The target is a PPOX class F420-dependent oxidoreductase from an Actinomycetes bacterium.

Target sequence: MTASSALDVLGSAKYISLTTYRKDGTAVATPVWLVRRGDALIVITDPNSGKAKRLRTNPAVLASPCDMRGRVKPGAVSAPGLVRMQDTVETAASMDAITRKYGLMGRILTKMNERKARKAGTGDAGHLGLAITLTGAKS

Starting nanobody, numbered sequentially along the chain: QVQLQESGGGLVQPGGSLRLSCAASGDVSSIAFMGWYRQSPGKQRELVATITSDGVTNHVYSVKGRFTISRENAKNAWYLQMNSLKPEDTGVYYCHAILDTGRQSWGQGTQVTVSS

A model of the two together, with the target as the first chain:
């Protein structure tokens, strides 16, 4: 499967299992929402999450379509990628796209993250866009 | 399956250099990411550097400017050039691969000792 085909499959998914890696190499897979923006898949996360901390050390990820609980069917696409952390302007645009894709639940998640950020006093909006560029699809 | 074999470790004085090599065999076309990890005495294994199948590298802060990961496509081999070695770099260095399936493969490790 080419990078373009993997991007189409993953971009159409309601959830992907996003695998990130701890310092010792341990894989951590979590189900996440996503939206396709151009040649990238965008995931919104809390900038203080474990996922964000891991990606600052190791930007490598694997992505597969999954259900709400993160279960991946046998034979599902598994696509490697690299994460770039979006700036504030890019993140805001990505938040709009996520809200349009997921409707009411997207608005709820957005407000929850903003409330968390205000309580923590971190000075951020509680959102960080992760732009995933798929790699290794040049088979 | 992918099998990994490290070489190039040894004893070196502070400020010296070593080049670690990793030879990969088996289904090498399935490798999505290569990495080098190290385990210092009394510590947990930690990432040192990664390289993608497309050649994009990443190095952890503590080794930036001193270590360089690289690959040689023709030989299915990856390297860690270690310069300006410090006693803190002492440990067992492991070659590591993440396959496009998500499976991980580890080498057996090679000892690097930086001592006066």
């Amino acid at each position: 499967m080419t990078a373009s085909s993997a991007l189409d499959v993953l971009g159409s998914a309601k959830y992907i299992s996003l695998t990130t890696y701890r310092k010792d190499g341990t894989a951590v897979a979590t189900p996440v929402w996503l939206v396709r923006r151009g040649d990238a898949l965008i995931v919104i996360t809390d900038p203080n999450s474990g996922k964000a901390k891991r990606l600052r050390t190791n930007p490598a990820v694997l992505a597969s379509p999954c259900d709400m609980r993160g279960r991946v069917k046998p034979g599902a696409v598994s696509a490697p990628g690299l994460v770039r952390m979006q700036d504030t302007v890019e993140t805001a645009a990505s938040m709009d796209a996520i809200t349009r894709k997921y409707g009411l639940m997207g608005r709820i998640l957005t407000k929850m993250n903003e409330r968390k950020a205000r309580k923590a006093g971190t000075g951020d909006a509680g959102h960080l866009g992760l732009a995933i560029t798929l790699t290794g699809a040049k088979s | 399956q992918v099998q990994l074999q490290e070489s190039g470790g040894g004893l070196v004085q502070p400020g010296g250099s070593l080049r670690l090599s990793c030879a990969a065999s088996g289904d090498v076309s399935s490798i999505a990411f290569m990495g080098w990890y190290r385990q210092s005495p009394g510590k947990q294994r930690e990432l040192v550097a990664t390289i993608t199948s497309d050649g994009v590298t990443n190095h952890v802060y503590s080794v930036k400017g001193r270590f360089t990961i690289s690959r040689e496509n023709a030989k299915n081999a990856w390297y860690l050039q270690m310069n300006s070695l410090k006693p803190e770099d002492t440990g067992v260095y492991y070659c590591h691969a993440i396959l496009d399936t998500g499976r991980q493969s580890w080498g057996q490790g090679t000892q690097v000792t930086v001592s006066s």

None of these binders has been made or tested, and every structure and binding effect is a prediction.

What happens when the nanobody takes three swaps: F to H at position 33 in CDR1, with I to P at 98 and G to D at 102 in CDR3?

Prediction: The effect is strongly negative. In the starting design, F33 rests against the target's A60 and P80, I98 lies against its Y21, and G102 grazes its L62. The mutant cannot be placed reliably on the target, and no single swap can be blamed.

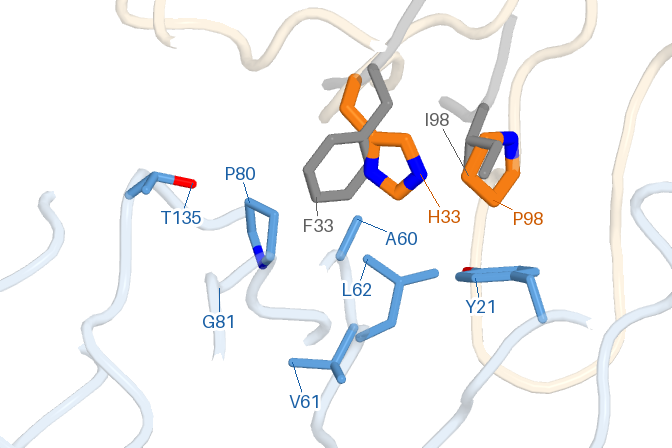
F to H at 33 and I to P at 98 near target Y21, A60 and P80, with old side chains gray, new ones orange and target residues blue. In every panel, a dashed line is a polar contact in that particular model; the text counts only contacts that most of the models share.

What about S to Y at position 53, in CDR2?

Prediction: The effect is positive, and this mutant becomes the parent sequence. S53 only brushes the target's G136, whereas Y53 lies against the target's terminal S139 and hydrogen-bonds to its backbone. The larger side chain's reach probably helps.

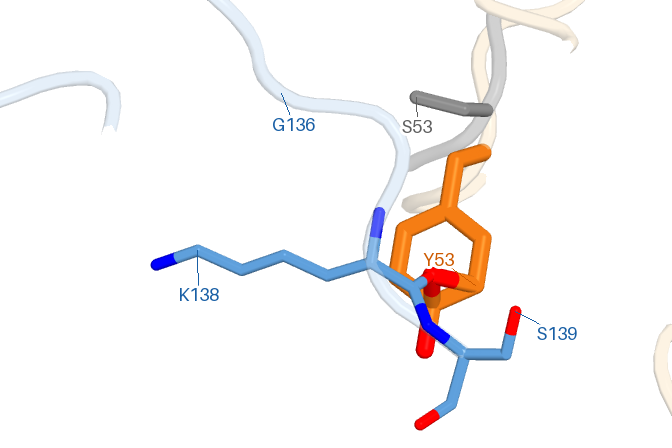
S to Y at 53, beside target G136, K138 and S139.

Suppose S to D at position 29 and F to R at 33, both in CDR1, come with Y to S at 53?

Prediction: A large negative effect follows, with no dependable binding arrangement. S29 has no lasting contact to lose, but the mutant puts a charge where F33 meets the target's nonpolar A60 and P80, and removes the ring that reaches its S139. Either could contribute.

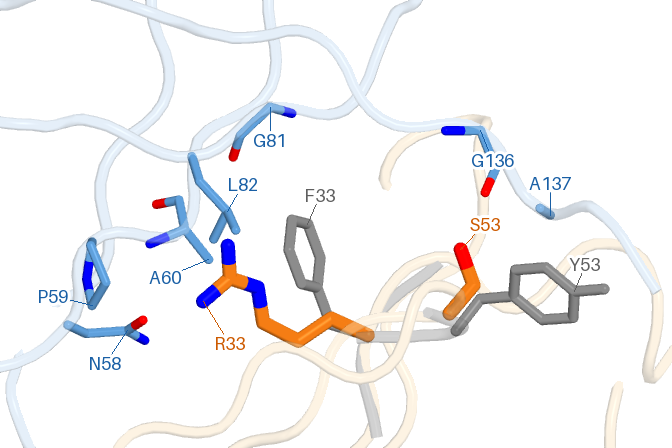
F to R at 33 and Y to S at 53, overlaid on the parent's pose near target A60, L82 and G136.

How does T to F at position 101, in CDR3, fare?

Prediction: It has a strongly negative effect. T101 skims the target's L62 and S78, while F101 presses on A76 and S78 and makes a backbone hydrogen bond to S78. The binder's E46 also gains a salt bridge with target K23, and its I98 reaches target L62. These added contacts do not explain the decline.

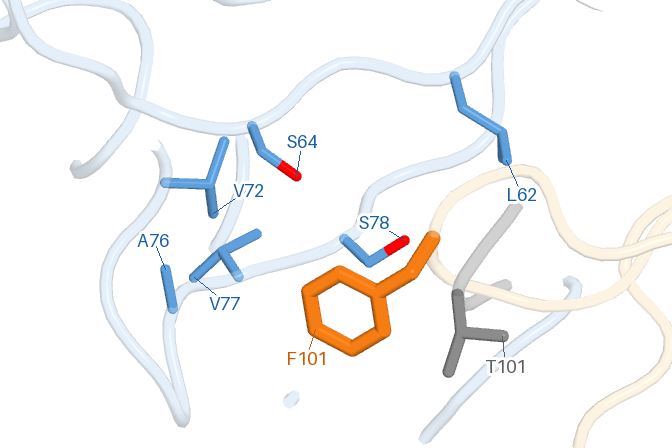
T to F at 101, with the parent overlaid on the mutant's pose near target L62, A76 and S78.

What does Y to F at position 53 do?

Prediction: The effect is essentially neutral, and the parent sequence stays. Without the hydroxyl, the ring leaves the target's S139 and just grazes K138. The hydrogen bond to S139 therefore seems dispensable.

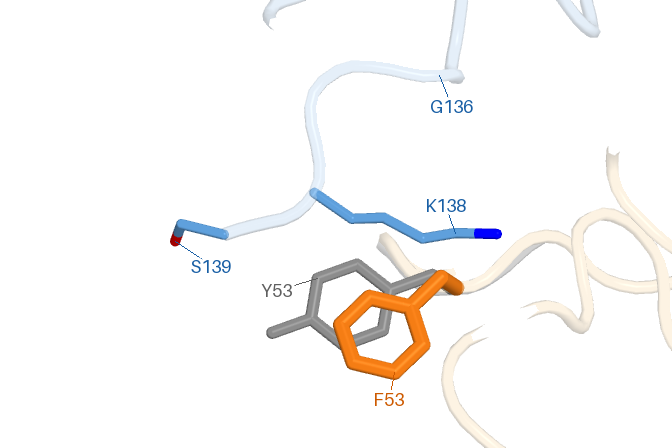
Y to F at 53, beside target G136, K138 and S139.

And F to L at position 33?

Prediction: Here the effect is sharply negative, and the mutant finds no convincing position on the target. Leucine is hydrophobic too, so the target's A60 and P80 appear to need the size or flat face of the phenylalanine ring.

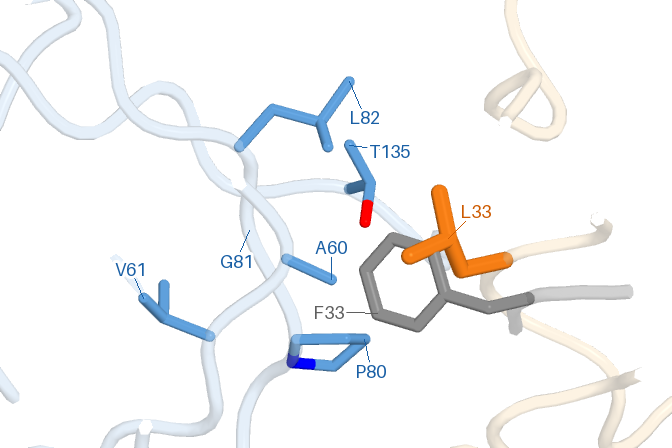
F to L at 33, near target A60, V61 and P80.

What follows from Q to L at position 104, in CDR3?

Prediction: The effect is heavily negative. Q104 hydrogen-bonds to the backbone of the target's G25, which a leucine side chain cannot do. Losing that bond may be why the modelled complex becomes unreliable.

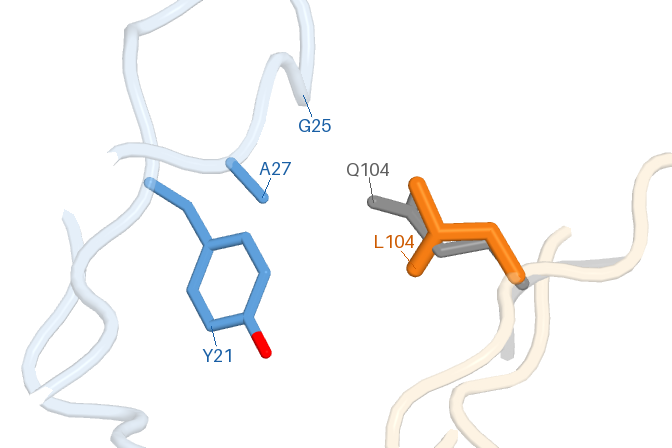
Q to L at 104, overlaid on the parent's pose near target Y21, G25 and A27.

What if Y to K at position 53 joins I to V at 98 and G to A at 102?

Prediction: Together they have a strongly negative effect and leave the binding mode uncertain. The swaps replace the ring at target S139, shorten the side chain at target Y21 and add a methyl near target L62. Their separate costs are unknown.

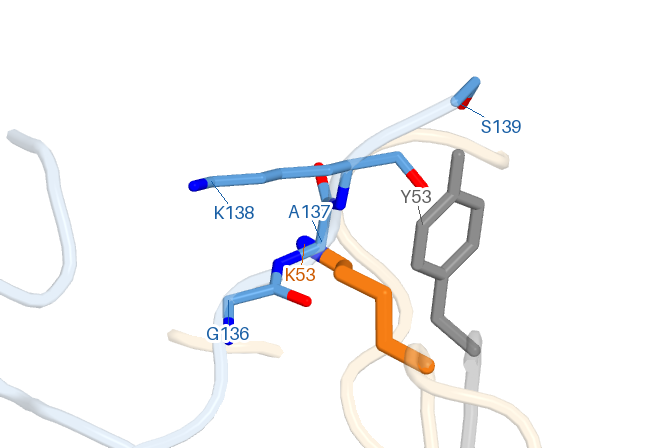
Y to K at 53, overlaid on the parent's pose near target G136, K138 and S139.

How about S to Y at position 30 in CDR1, N to R at 58 in CDR2 and D to E at 100 in CDR3?

Prediction: The effect is negative and large, with no trustworthy placement. In the parent sequence, S30 has no lasting contact and D100 only skims the target's L62 and S78. The binder's N58 does more, hydrogen-bonding to the backbone of target T57 and resting on target P59.

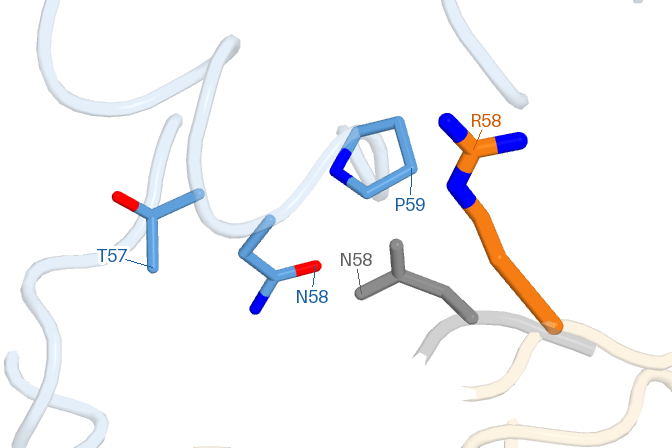
N to R at 58, beside target T57, N58 and P59.

What does N to R at position 58 do alone?

Prediction: By itself it has a strongly negative effect and again leaves the complex uncertain, so it could account for the previous result. Long, charged arginine may fit poorly where the compact amide meets the target's T57 and P59.

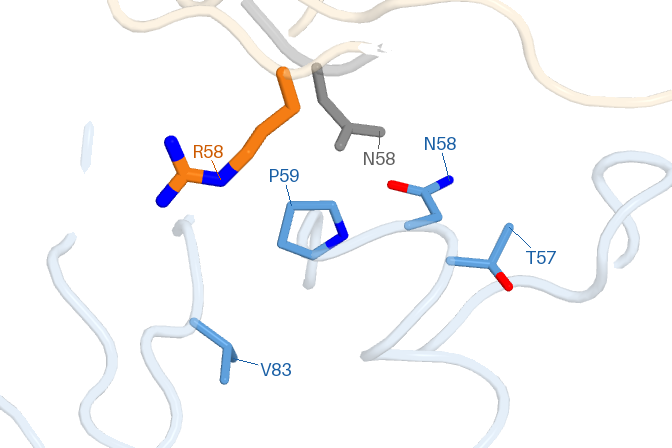
N to R at 58, near target T57, P59 and V83.

And N to E at position 58?

Prediction: This too is strongly negative, with no settled binding mode. Glutamate cannot donate a hydrogen bond to the backbone of target T57. Since both charges fare badly, the site probably prefers a short, neutral side chain.

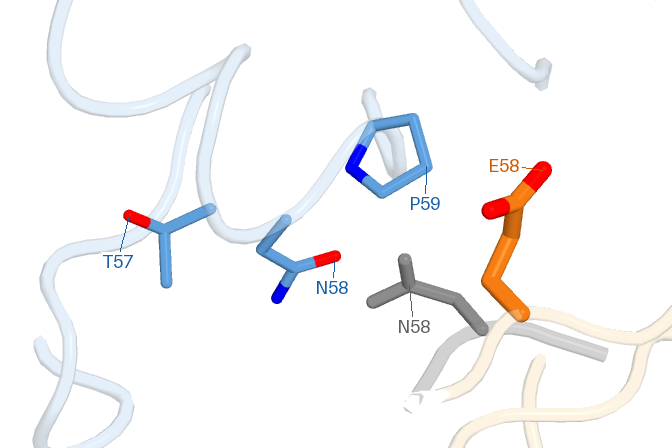
N to E at 58, beside target T57, N58 and P59.

What comes of T to V at position 52, in CDR2?

Prediction: A large negative effect. V52 keeps the threonine's contact with the target's L82 and adds one with T135, so the contacts offer no explanation. The lost hydroxyl may help shape the binder's own loop.

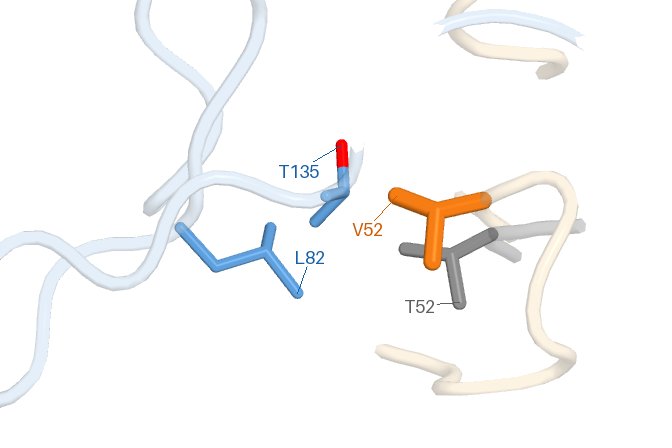
T to V at 52, beside target L82 and T135.

What happens with D to Y at position 100?

Prediction: The effect is positive, making this the new parent sequence. Where D100 only skims the surface, Y100 lies against the target's P80, A137 and K138 and makes a backbone hydrogen bond to S78. The broad ring probably fills unused space, outweighing the loss of the bond between binder N58 and target T57.

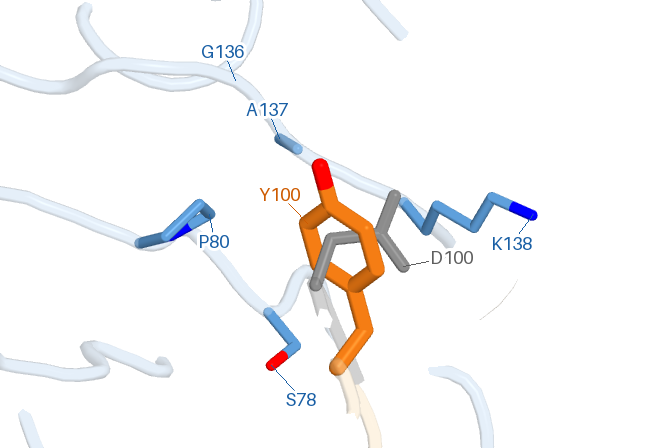
D to Y at 100, near target S78, P80, A137 and K138.

Suppose S to E at position 29, S to T at 30 and Y to F at 53 are combined?

Prediction: The effect is about neutral, so the parent sequence is kept. S29 now hydrogen-bonds to the target's K138, which E29 merely grazes. Positions 30 and 53 lose faint contacts with target K138 and G136, respectively, while binder N58 regains its bond to target T57. These changes may offset one another, or may each matter little.

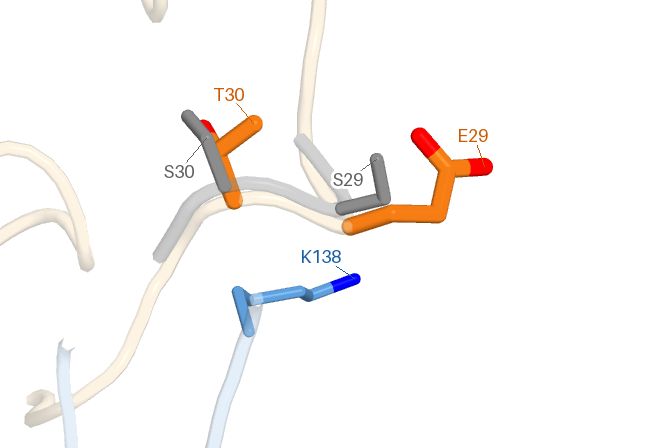
S to E at 29 and S to T at 30, beside target K138.

What about S to R at position 30, F to M at 33 and L to W at 99 in CDR3?

Prediction: The combined effect is severely negative, and the mutant cannot be positioned with any certainty. S30 and L99 only brush the target's K138 and L62, respectively, but F33 covers its A60, V61 and P80. Losing that ring is a plausible cause, although the other swaps add considerable bulk.

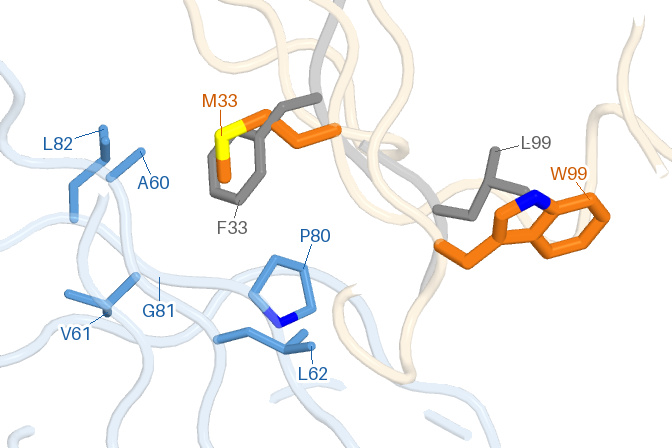
F to M at 33 and L to W at 99, near target A60, V61, L62 and P80.

How does CDR2 respond to Y to L at position 53, D to N at 54 and V to I at 56?

Prediction: The effect is positive, and all three swaps enter the parent sequence. Position 53 trades a faint contact with target G136 for one with T135. N54 settles against T135, which D54 only grazes, and I56 keeps the contact with target L82. The binder's Y100 also closes on target S78. Removing a charge and enlarging a nonpolar side chain may improve the fit, but no swap can take the credit alone.

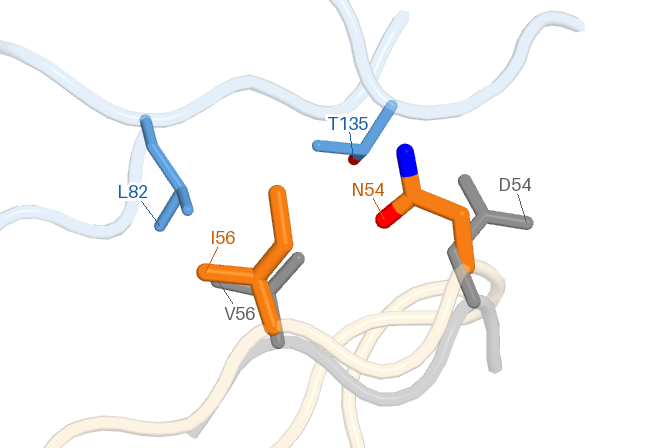
V to I at 56 and D to N at 54, beside target L82 and T135.

What does I to G at position 98 do?

Prediction: Its effect is negative, so I98 stays. Glycine has no side chain to lay against the target's Y21. The binder's F33 picks up Y21 but loses target V61 and P80, while its W106 meets target G25. I98 thus seems both to cover Y21 and to keep F33 in place.

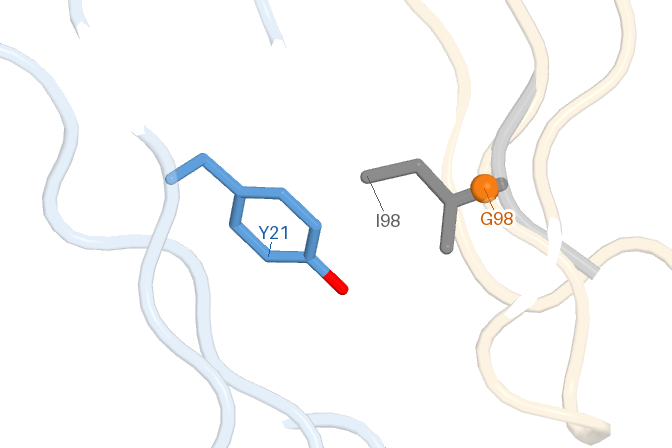
I to G at 98, beside target Y21.

What about Q to R at position 104?

Prediction: The effect is strongly negative, with no reliable placement. Arginine can donate hydrogen bonds, yet substitutes no better than leucine. The bond to target G25 may depend on glutamine's length and neutral amide.

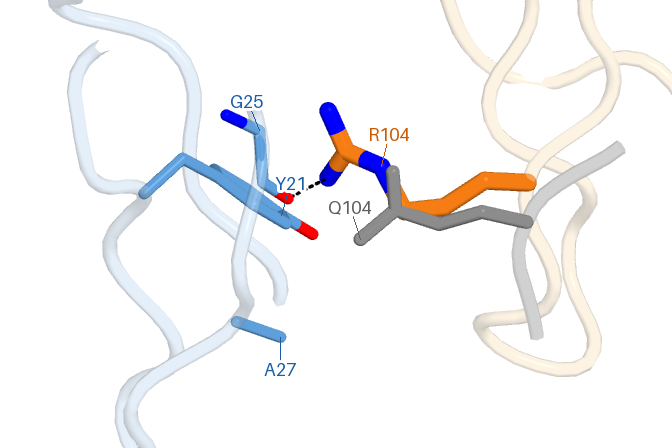
Q to R at 104, near target Y21, G25 and A27.

The best design overall carries S to L at position 53, D to N at 54, V to I at 56 and D to Y at 100. Its predicted binding is far better than the starting nanobody's, and its interface is modelled with confidence.

Final sequence: QVQLQESGGGLVQPGGSLRLSCAASGDVSSIAFMGWYRQSPGKQRELVATITLNGITNHVYSVKGRFTISRENAKNAWYLQMNSLKPEDTGVYYCHAILYTGRQSWGQGTQVTVSS

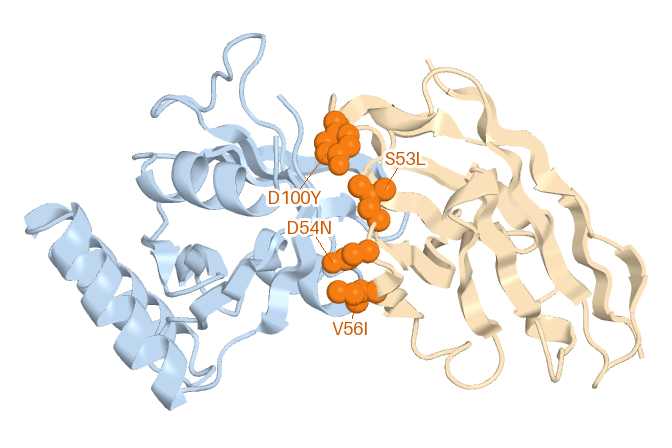
The final complex, with the target pale blue, the binder pale orange and side chains that differ from the start as orange spheres.

Against this target, the predictions favor aromatic rings at binder positions 33 and 100: F33 on the target's A60, V61 and P80, and Y100 on its S78, P80, A137 and K138. They favor hydrophobic I98 against target Y21, and neutral polar residues at T52 by target L82, N58 by target P59 and Q104 at target G25. The binder's L53, N54 and I56 are favored as a group near target L82 and T135, though position 53 accepts several bulky, uncharged residues. Framework residues Y37, Q44, R45 and L47 hold the target's K23 to G25 stretch, but no swap probes them.

The predictions disfavor replacing F33, putting a charge at 58, leucine or arginine at 104, valine at 52, glycine at 98 and phenylalanine at 101. The last two positions also show that a swap can create new contacts and still have a negative predicted effect.